# Fitting a helical minibinder to the loops of a transferase

A protein surface built from loops poses a mixed chemical problem. Its aromatic and aliphatic side chains offer nonpolar area to bury, but the backbone groups between them need hydrogen bonds, either from water or from a partner. Here that surface belongs to a transferase from Alphaproteobacteria, possibly a single domain of it, and the partner is a 64-residue helical minibinder.

Target sequence: MGENSVILEECTVQPYARLGVGTILWSKVHIGHHAQVGDFCFFASFCGIAGNARVGDCTFFGGQSGLVDNLGVGSNCIVGAGTILTENVPDGALAVSRGVRIVPNGARRFARTLLG

Starting binder: DEELVKEIIKNDPEAKEVAEKVIEIIEKHGGELKKVMKDIAELFKNNDFSEAVQFVIHDLLKQL

Structure prediction before any mutation:
């Protein structure tokens, strides 16, 4: 339904996606096809929910966070900004990335690994 | 997290002002979801809130 949801500018809600009541999509959020999002969720700008993904009720997604296709995040979760989820998250969990690894001058070496 | 929201409001005048407005909107409508969300949508249209403020709004609304 999506009734009583707030959807800010430039969001995409693909076919067969469902949004619960009271759910807020900030600017430029993507909700993939057949995704199911519960009630009273909040998605900060640039969040991406992939196809067939599921999100429970009352869950907060920080800016530029995301959920890969066919996975689920429970209810009452907090997903930290910049966190891309590649596994299911149980109800009540805090999901944050493990941090970043910065390798000074590593870009050239990494590019070589892509070539084999 | 209740202490985190209180800390954000204490240290961020914008978060405090917005929290007060959201509470006023909720009380004004006796918690009636449809009317609350309509006023909340108007509050958002002309304001670019920080993520901390967004979390405070979320925390207040999820308690309906």

All structures here are modeled, so every effect on binding is a prediction and not a measurement. Each variant is made from the template, meaning the best design so far, and compared with it. Mutations always refer to the binder.

## Binder helices 3 and 4

The first variant combines Met37Leu and Ala41Val in helix 3 with Gln54Phe in helix 4. The starting design has no reliable placement on the target, so its residues have no contacts to report. These mutations may render the binder less potent at binding than the template, by prediction. The variant also lacks a dependable pose despite its added nonpolar surface, and it is dropped.

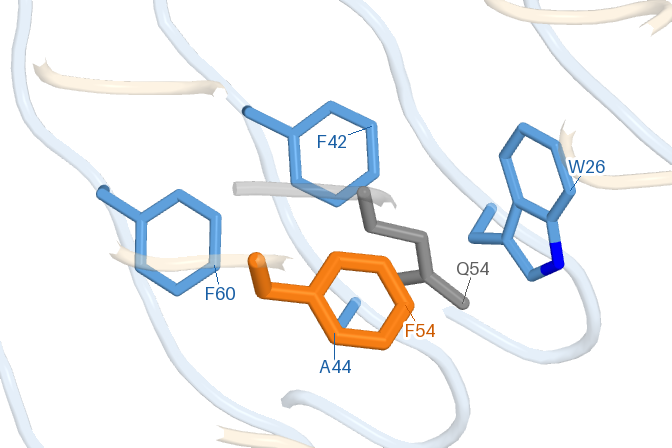
Gln54Phe with target Trp26, Phe42, Ala44 and Phe60, showing the old side chain in gray, the new one in orange and target residues in blue. Each close-up shows one of several predicted models, with close polar atoms joined by dashes; only those that persist from model to model count as bonds in the text.

Phe44Gln in helix 3 comes with Glu51Asp and Leu61Met in helix 4, all at positions without known partners. The set is a predicted loss for binding. No trustworthy interface emerges to show which mutation matters.

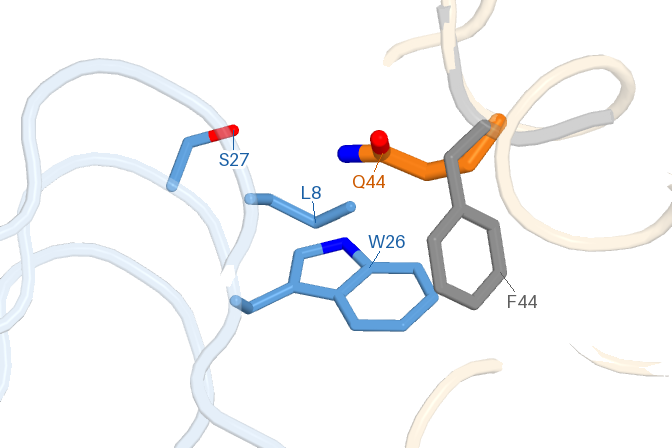
Phe44Gln with target Leu8, Trp26 and Ser27, the old binder laid onto the new pose.

Met37Phe exchanges a flexible helix 3 side chain for a rigid ring. Taken alone, this variant may well bind less tightly than the template in the model. It remains unplaced, leaving the decline unexplained.

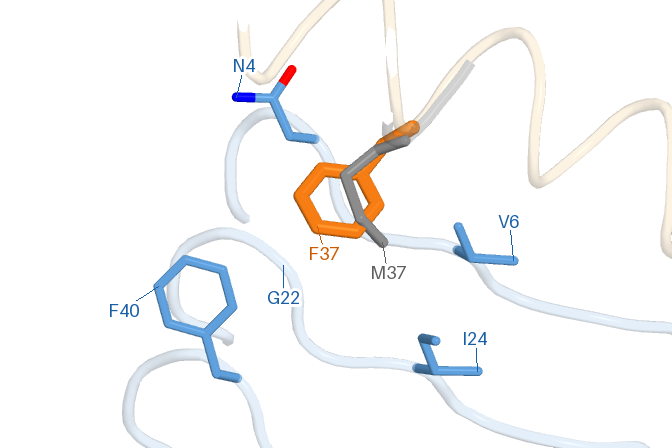
Met37Phe with target Asn4, Val6, Gly22, Ile24 and Phe40.

## The binder's loops and flanking helices

Lys34Ser in helix 3, Phe49Met in the following loop and Gln54Ile in helix 4 remove a charge, a ring and an amide. Computed against the template, the outcome is negative for binding. The pose is too uncertain to suggest a cause.

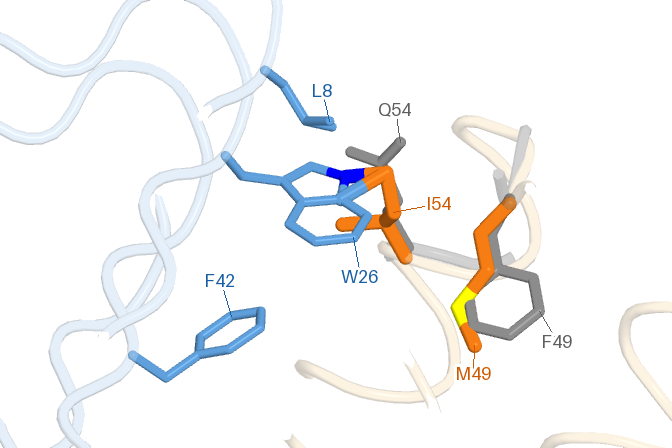
Gln54Ile and Phe49Met with target Leu8, Trp26 and Phe42, the old binder laid onto the new pose.

Asn47Phe and Leu64Trp put aromatic rings in the loop after helix 3 and at the C-terminus. It seems that the pair, placed in the template, is unfavorable to predicted binding. Neither ring finds a partner that can be named with confidence.

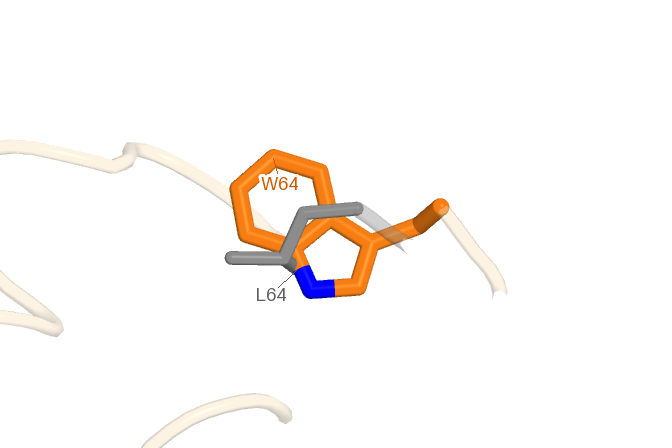
Leu64Trp, the old binder laid onto the new pose, with no target residue close enough to draw.

Phe44Tyr in helix 3 and Phe55Tyr in helix 4 each add a hydroxyl to an existing ring. Together they may render the binder less potent in the model. Burying a hydroxyl without a hydrogen bond is costly in general, but no settled pose supports that explanation here.

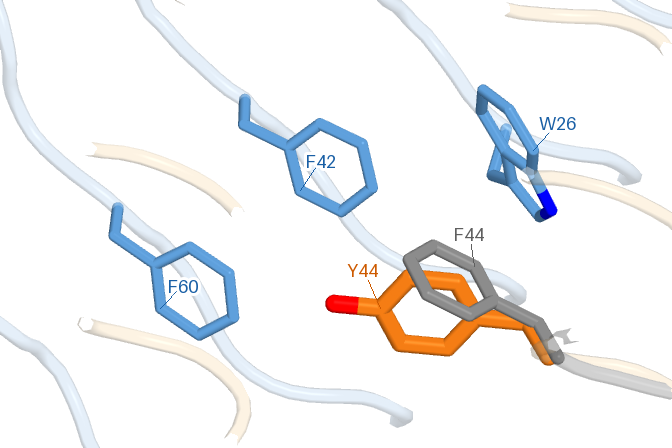
Phe44Tyr with target Trp26, Phe42 and Phe60, the old binder laid onto the new pose.

Leu33Asn and Phe44Asn make helix 3 more polar, while Gln54Lys adds a charge to helix 4. The combination is a computed loss for binding. It may give up useful nonpolar surface, though its placement is unresolved.

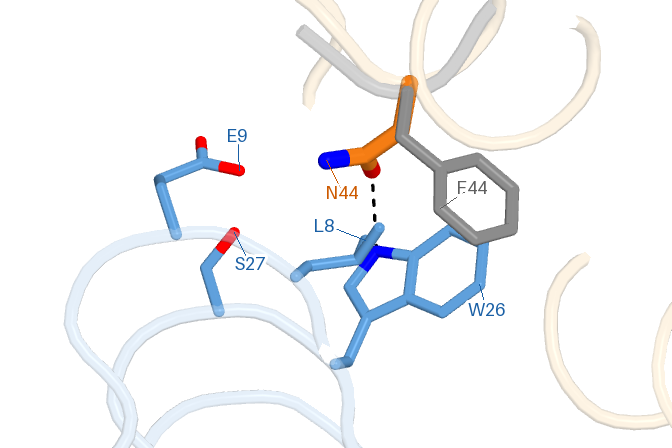
Phe44Asn with target Leu8, Glu9, Trp26 and Ser27, the old binder laid onto the new pose.

Met37Leu now appears by itself, putting a branched side chain of similar size in helix 3. This variant is expected to bind less tightly than the template, and it yields no reliable contacts. In the starting background, methionine thus fares better than either leucine or phenylalanine.

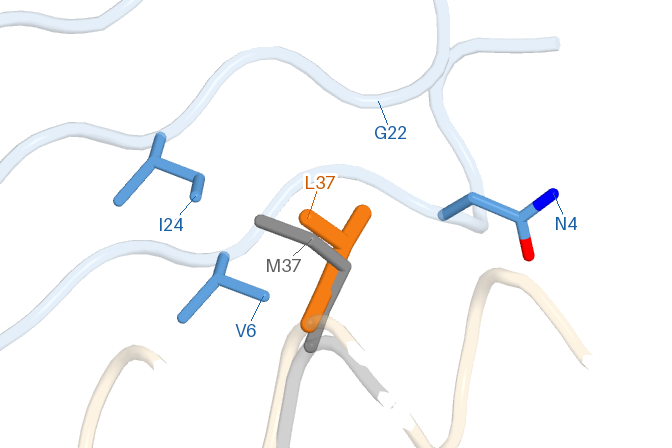
Met37Leu with target Asn4, Val6, Gly22 and Ile24, the old binder laid onto the new pose.

Lys62Trp replaces a charged side chain near the end of helix 4 with an indole. Computed against the template, the result is negative for binding. The large ring does not give the binder a definite seat.

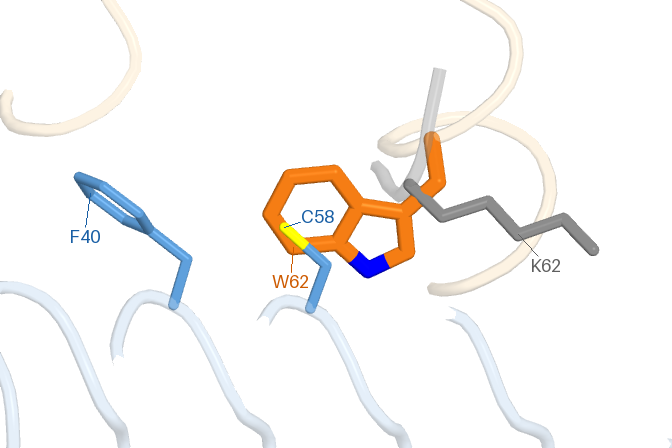
Lys62Trp with target Phe40 and Cys58, the old binder laid onto the new pose.

## Along helix 3

Leu33Met and Ala41Arg in helix 3 join Glu51Gln in helix 4, shifting the net charge in the positive direction. The template is still the starting design, with no assignable contacts. In the model, these mutations seem unfavorable to binding. Without a credible pose, the effects of charge and size cannot be separated.

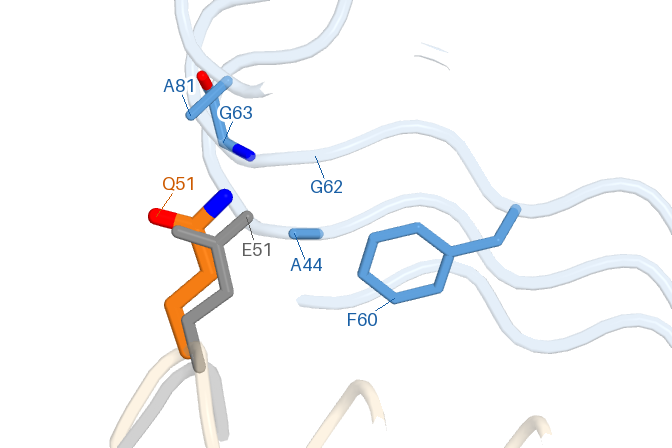
Glu51Gln with target Ala44, Phe60, Gly62, Gly63 and Ala81.

Ala41Asp adds an acid to helix 3, and Leu64Phe enlarges the last residue. The prediction is that they may render the binder less potent. Again there is no dependable interface to explain why.

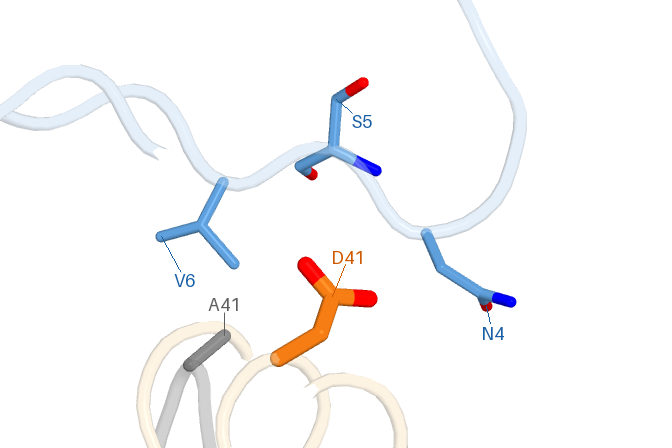
Ala41Asp with target Asn4, Ser5 and Val6.

Phe44Leu replaces a helix 3 ring, whose partners are unknown, with a smaller aliphatic side chain. It is a large predicted gain for binding and becomes the template. The binder now has a well-defined pose, with Leu44 nestled against target Leu8, Ile24 and Trp26. Leucine probably fits this patch better than a rigid ring does while staying nonpolar. That reading agrees with the glutamine, tyrosine and asparagine variants, although each carries other mutations.

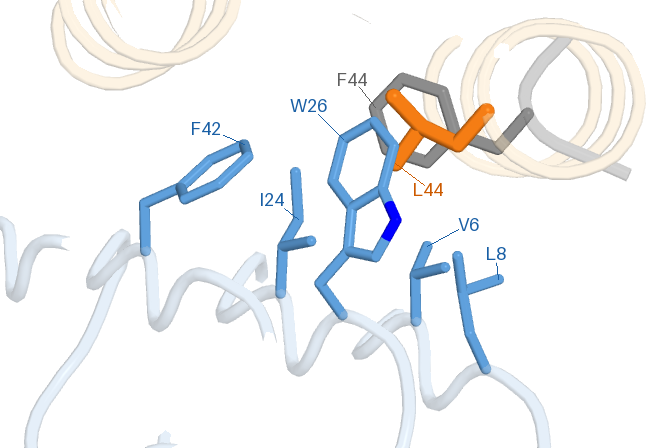
Phe44Leu with target Val6, Leu8, Ile24, Trp26 and Phe42.

Next come Ala41Gly, Leu44Ser and Lys62Tyr. In the template, Ala41 rests on target Val6, Leu44 covers target Leu8, Ile24 and Trp26, and Lys62 meets target Cys58. The variant may well bind far less tightly, by prediction, and is dropped. The defined pose disappears. Serine plausibly leaves the nonpolar patch uncovered, and glycine may loosen helix 3, but no single mutation can be blamed.

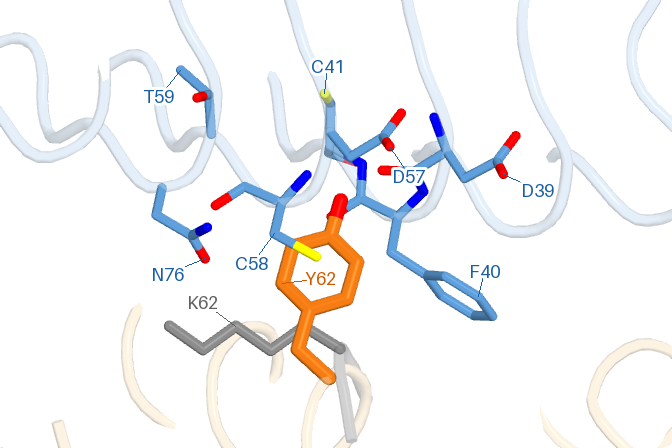
Lys62Tyr with target Phe40, Cys58, Thr59 and their neighbors, the variant laid onto the earlier design's pose.

Leu33Ile and Lys45Arg sit at opposite ends of helix 3, where Leu33 touches target Asn4 and Phe40, and Lys45 lies against target Leu8. Computed against the template, the outcome is positive for binding, and both carry forward. Ile33 keeps the old partners and adds target Val21. Arg45 stays on target Leu8 and forms a hydrogen bond to the backbone of target Ile7. Either the wider packing or the new polar contact could account for the gain.

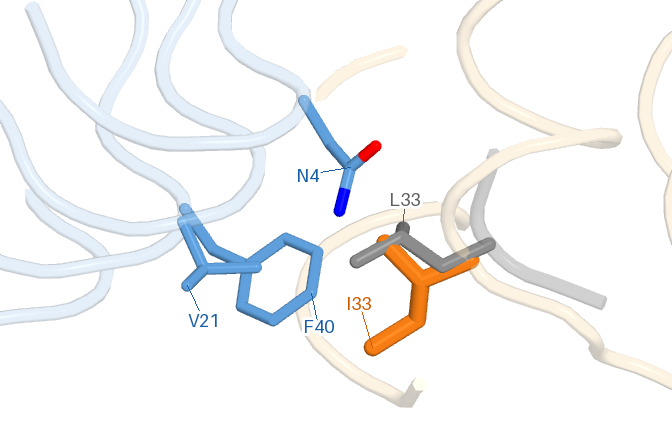
Leu33Ile with target Asn4, Val21 and Phe40.

## The rim and outlying positions

Asp1Ser, Ile33Val and Ala52Ser arrive together. N-terminal Asp1 only grazes target Ile78, Ile33 meets target Asn4, Val21 and Phe40, and Ala52 in helix 4 has no persistent partner. The set seems favorable to predicted binding and becomes the template. Neither serine holds a target contact, Val33 keeps only target Phe40, and binder Met37 loses target Val6. The contacts do not explain this improvement.

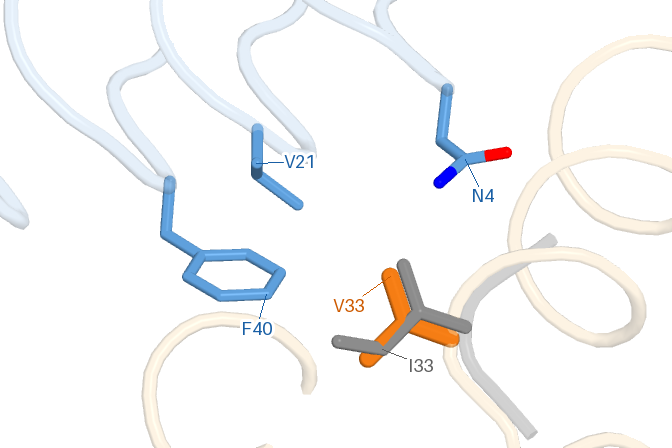
Ile33Val with target Asn4, Val21 and Phe40.

Lys34Gln and Phe49Ile alter a helix 3 residue that leans on target Asn4 and a loop residue that lies against target Trp26. In the model they may render the binder far less potent, so the template stays. Both new side chains keep those partners, but binder Glu51 loses its contact with target Phe60. Isoleucine may be a poor substitute for a ring beside tryptophan, perhaps shifting nearby helix 4, though Lys34Gln could also contribute.

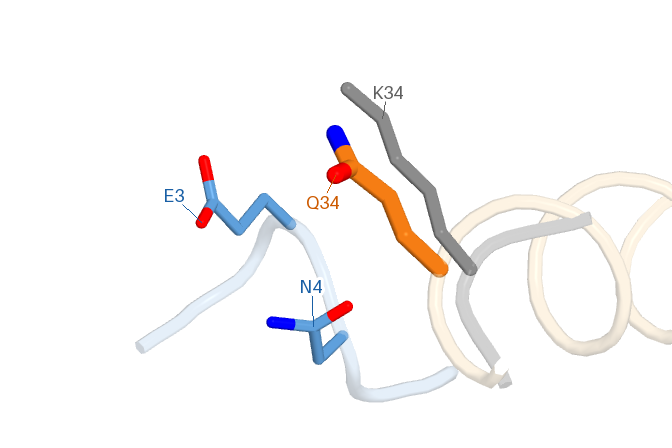
Lys34Gln with target Glu3 and Asn4.

Glu17Arg reverses a charge in helix 2, at a position with no lasting target contact. It is predicted to be about binding-neutral and is not kept. Arg17 likewise finds no partner, which probably explains the flat result. Binder Val33 picks up target Asn4 without evident benefit.

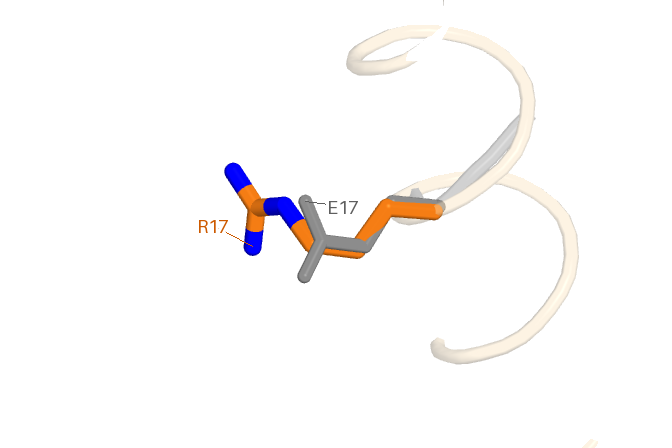
Glu17Arg, with no target residue close enough to draw.

## Facing the target's aromatic residues

Met37Phe, Leu44Ile and Phe55Leu reshape nonpolar side chains on helices 3 and 4. Met37 touches target Asn4, Gly22 and Ile24; Leu44 covers target Leu8, Ile24 and Trp26; and Phe55 meets target Phe60 and Ile78. This variant is expected to bind far less tightly than the template and is set aside.

Phe37 adds target Phe40, but Ile44 loses target Ile24 and Leu55 loses target Ile78. Target Phe60 also trades contact with binder Glu51 for binder Gln54. Shape likely matters as well as hydrophobicity, since isoleucine branches closer to the backbone than leucine, and leucine has less reach than phenylalanine. The individual costs remain unknown.

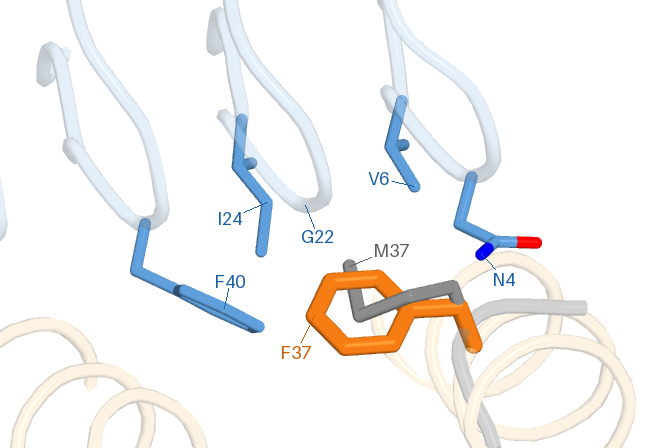
Met37Phe with target Asn4, Val6, Gly22, Ile24 and Phe40.

Gln54Tyr and Lys62His place rings on helix 4, where Gln54 lies against target Trp26 and Phe42, and Lys62 against target Cys58. Computed against the template, the outcome is strongly negative for binding, and neither is kept. The binder can no longer be placed reliably. Rigid rings may crowd spaces that flexible side chains fit, but either mutation could be responsible.

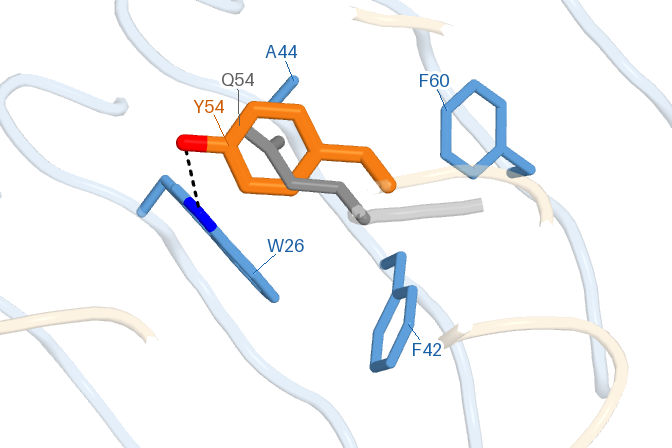
Gln54Tyr with target Trp26, Phe42, Ala44 and Phe60.

## The whole interface

The best design carries Asp1Ser, Leu33Val, Phe44Leu, Lys45Arg and Ala52Ser. Its modeled interface is confident, and its predicted binding is far better than that of the starting design.

Final binder: SEELVKEIIKNDPEAKEVAEKVIEIIEKHGGEVKKVMKDIAELLRNNDFSESVQFVIHDLLKQL

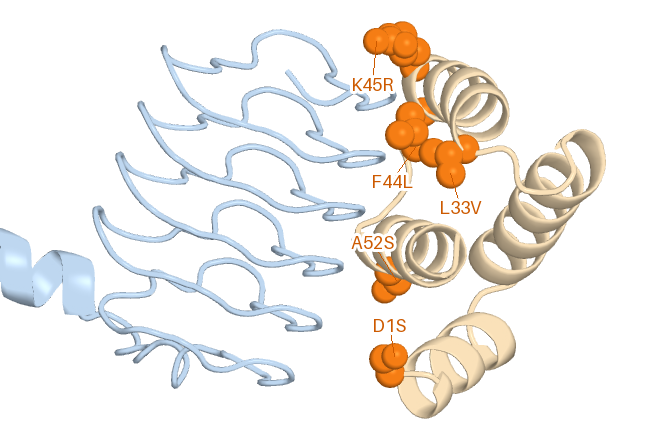
The final complex, with the target in pale blue, the binder in pale orange and side chains that differ from the start as orange spheres.

The predictions favor leucine at binder position 44, against target Leu8, Ile24 and Trp26. This is the only gain traced to a single mutation. Elsewhere on helix 3, they favor keeping flexible Met37 over target Asn4, Gly22 and Ile24, small Ala41 on target Val6, and Lys34 on target Asn4. Compact Val33, on target Phe40, and Arg45 both come from improved combinations, though Arg45 is not among the final contacts.

In the loop and helix 4, the favored design sets ring against ring, with binder Phe49 on target Trp26 and binder Phe55 on target Phe60, as well as Ile78. Polar side chains satisfy the target's backbone: binder Glu51 hydrogen-bonds to target Gly63, and binder His58, never mutated, bonds to target Cys58 while packing against target Phe42, Thr59 and Phe60. Binder Gln54 on target Trp26 and Phe42, Lys62 on target Cys58, and Leu64 on target Phe40 complete the face.

The predictions disfavor aromatic, polar or beta-branched residues at binder position 44, loss of the rings at 49 and 55, and new rings at 37, 54, 62 or 64, although much of that evidence comes from combined mutations. Overall, they favor nonpolar side chains that match the shape of these loops over added bulk.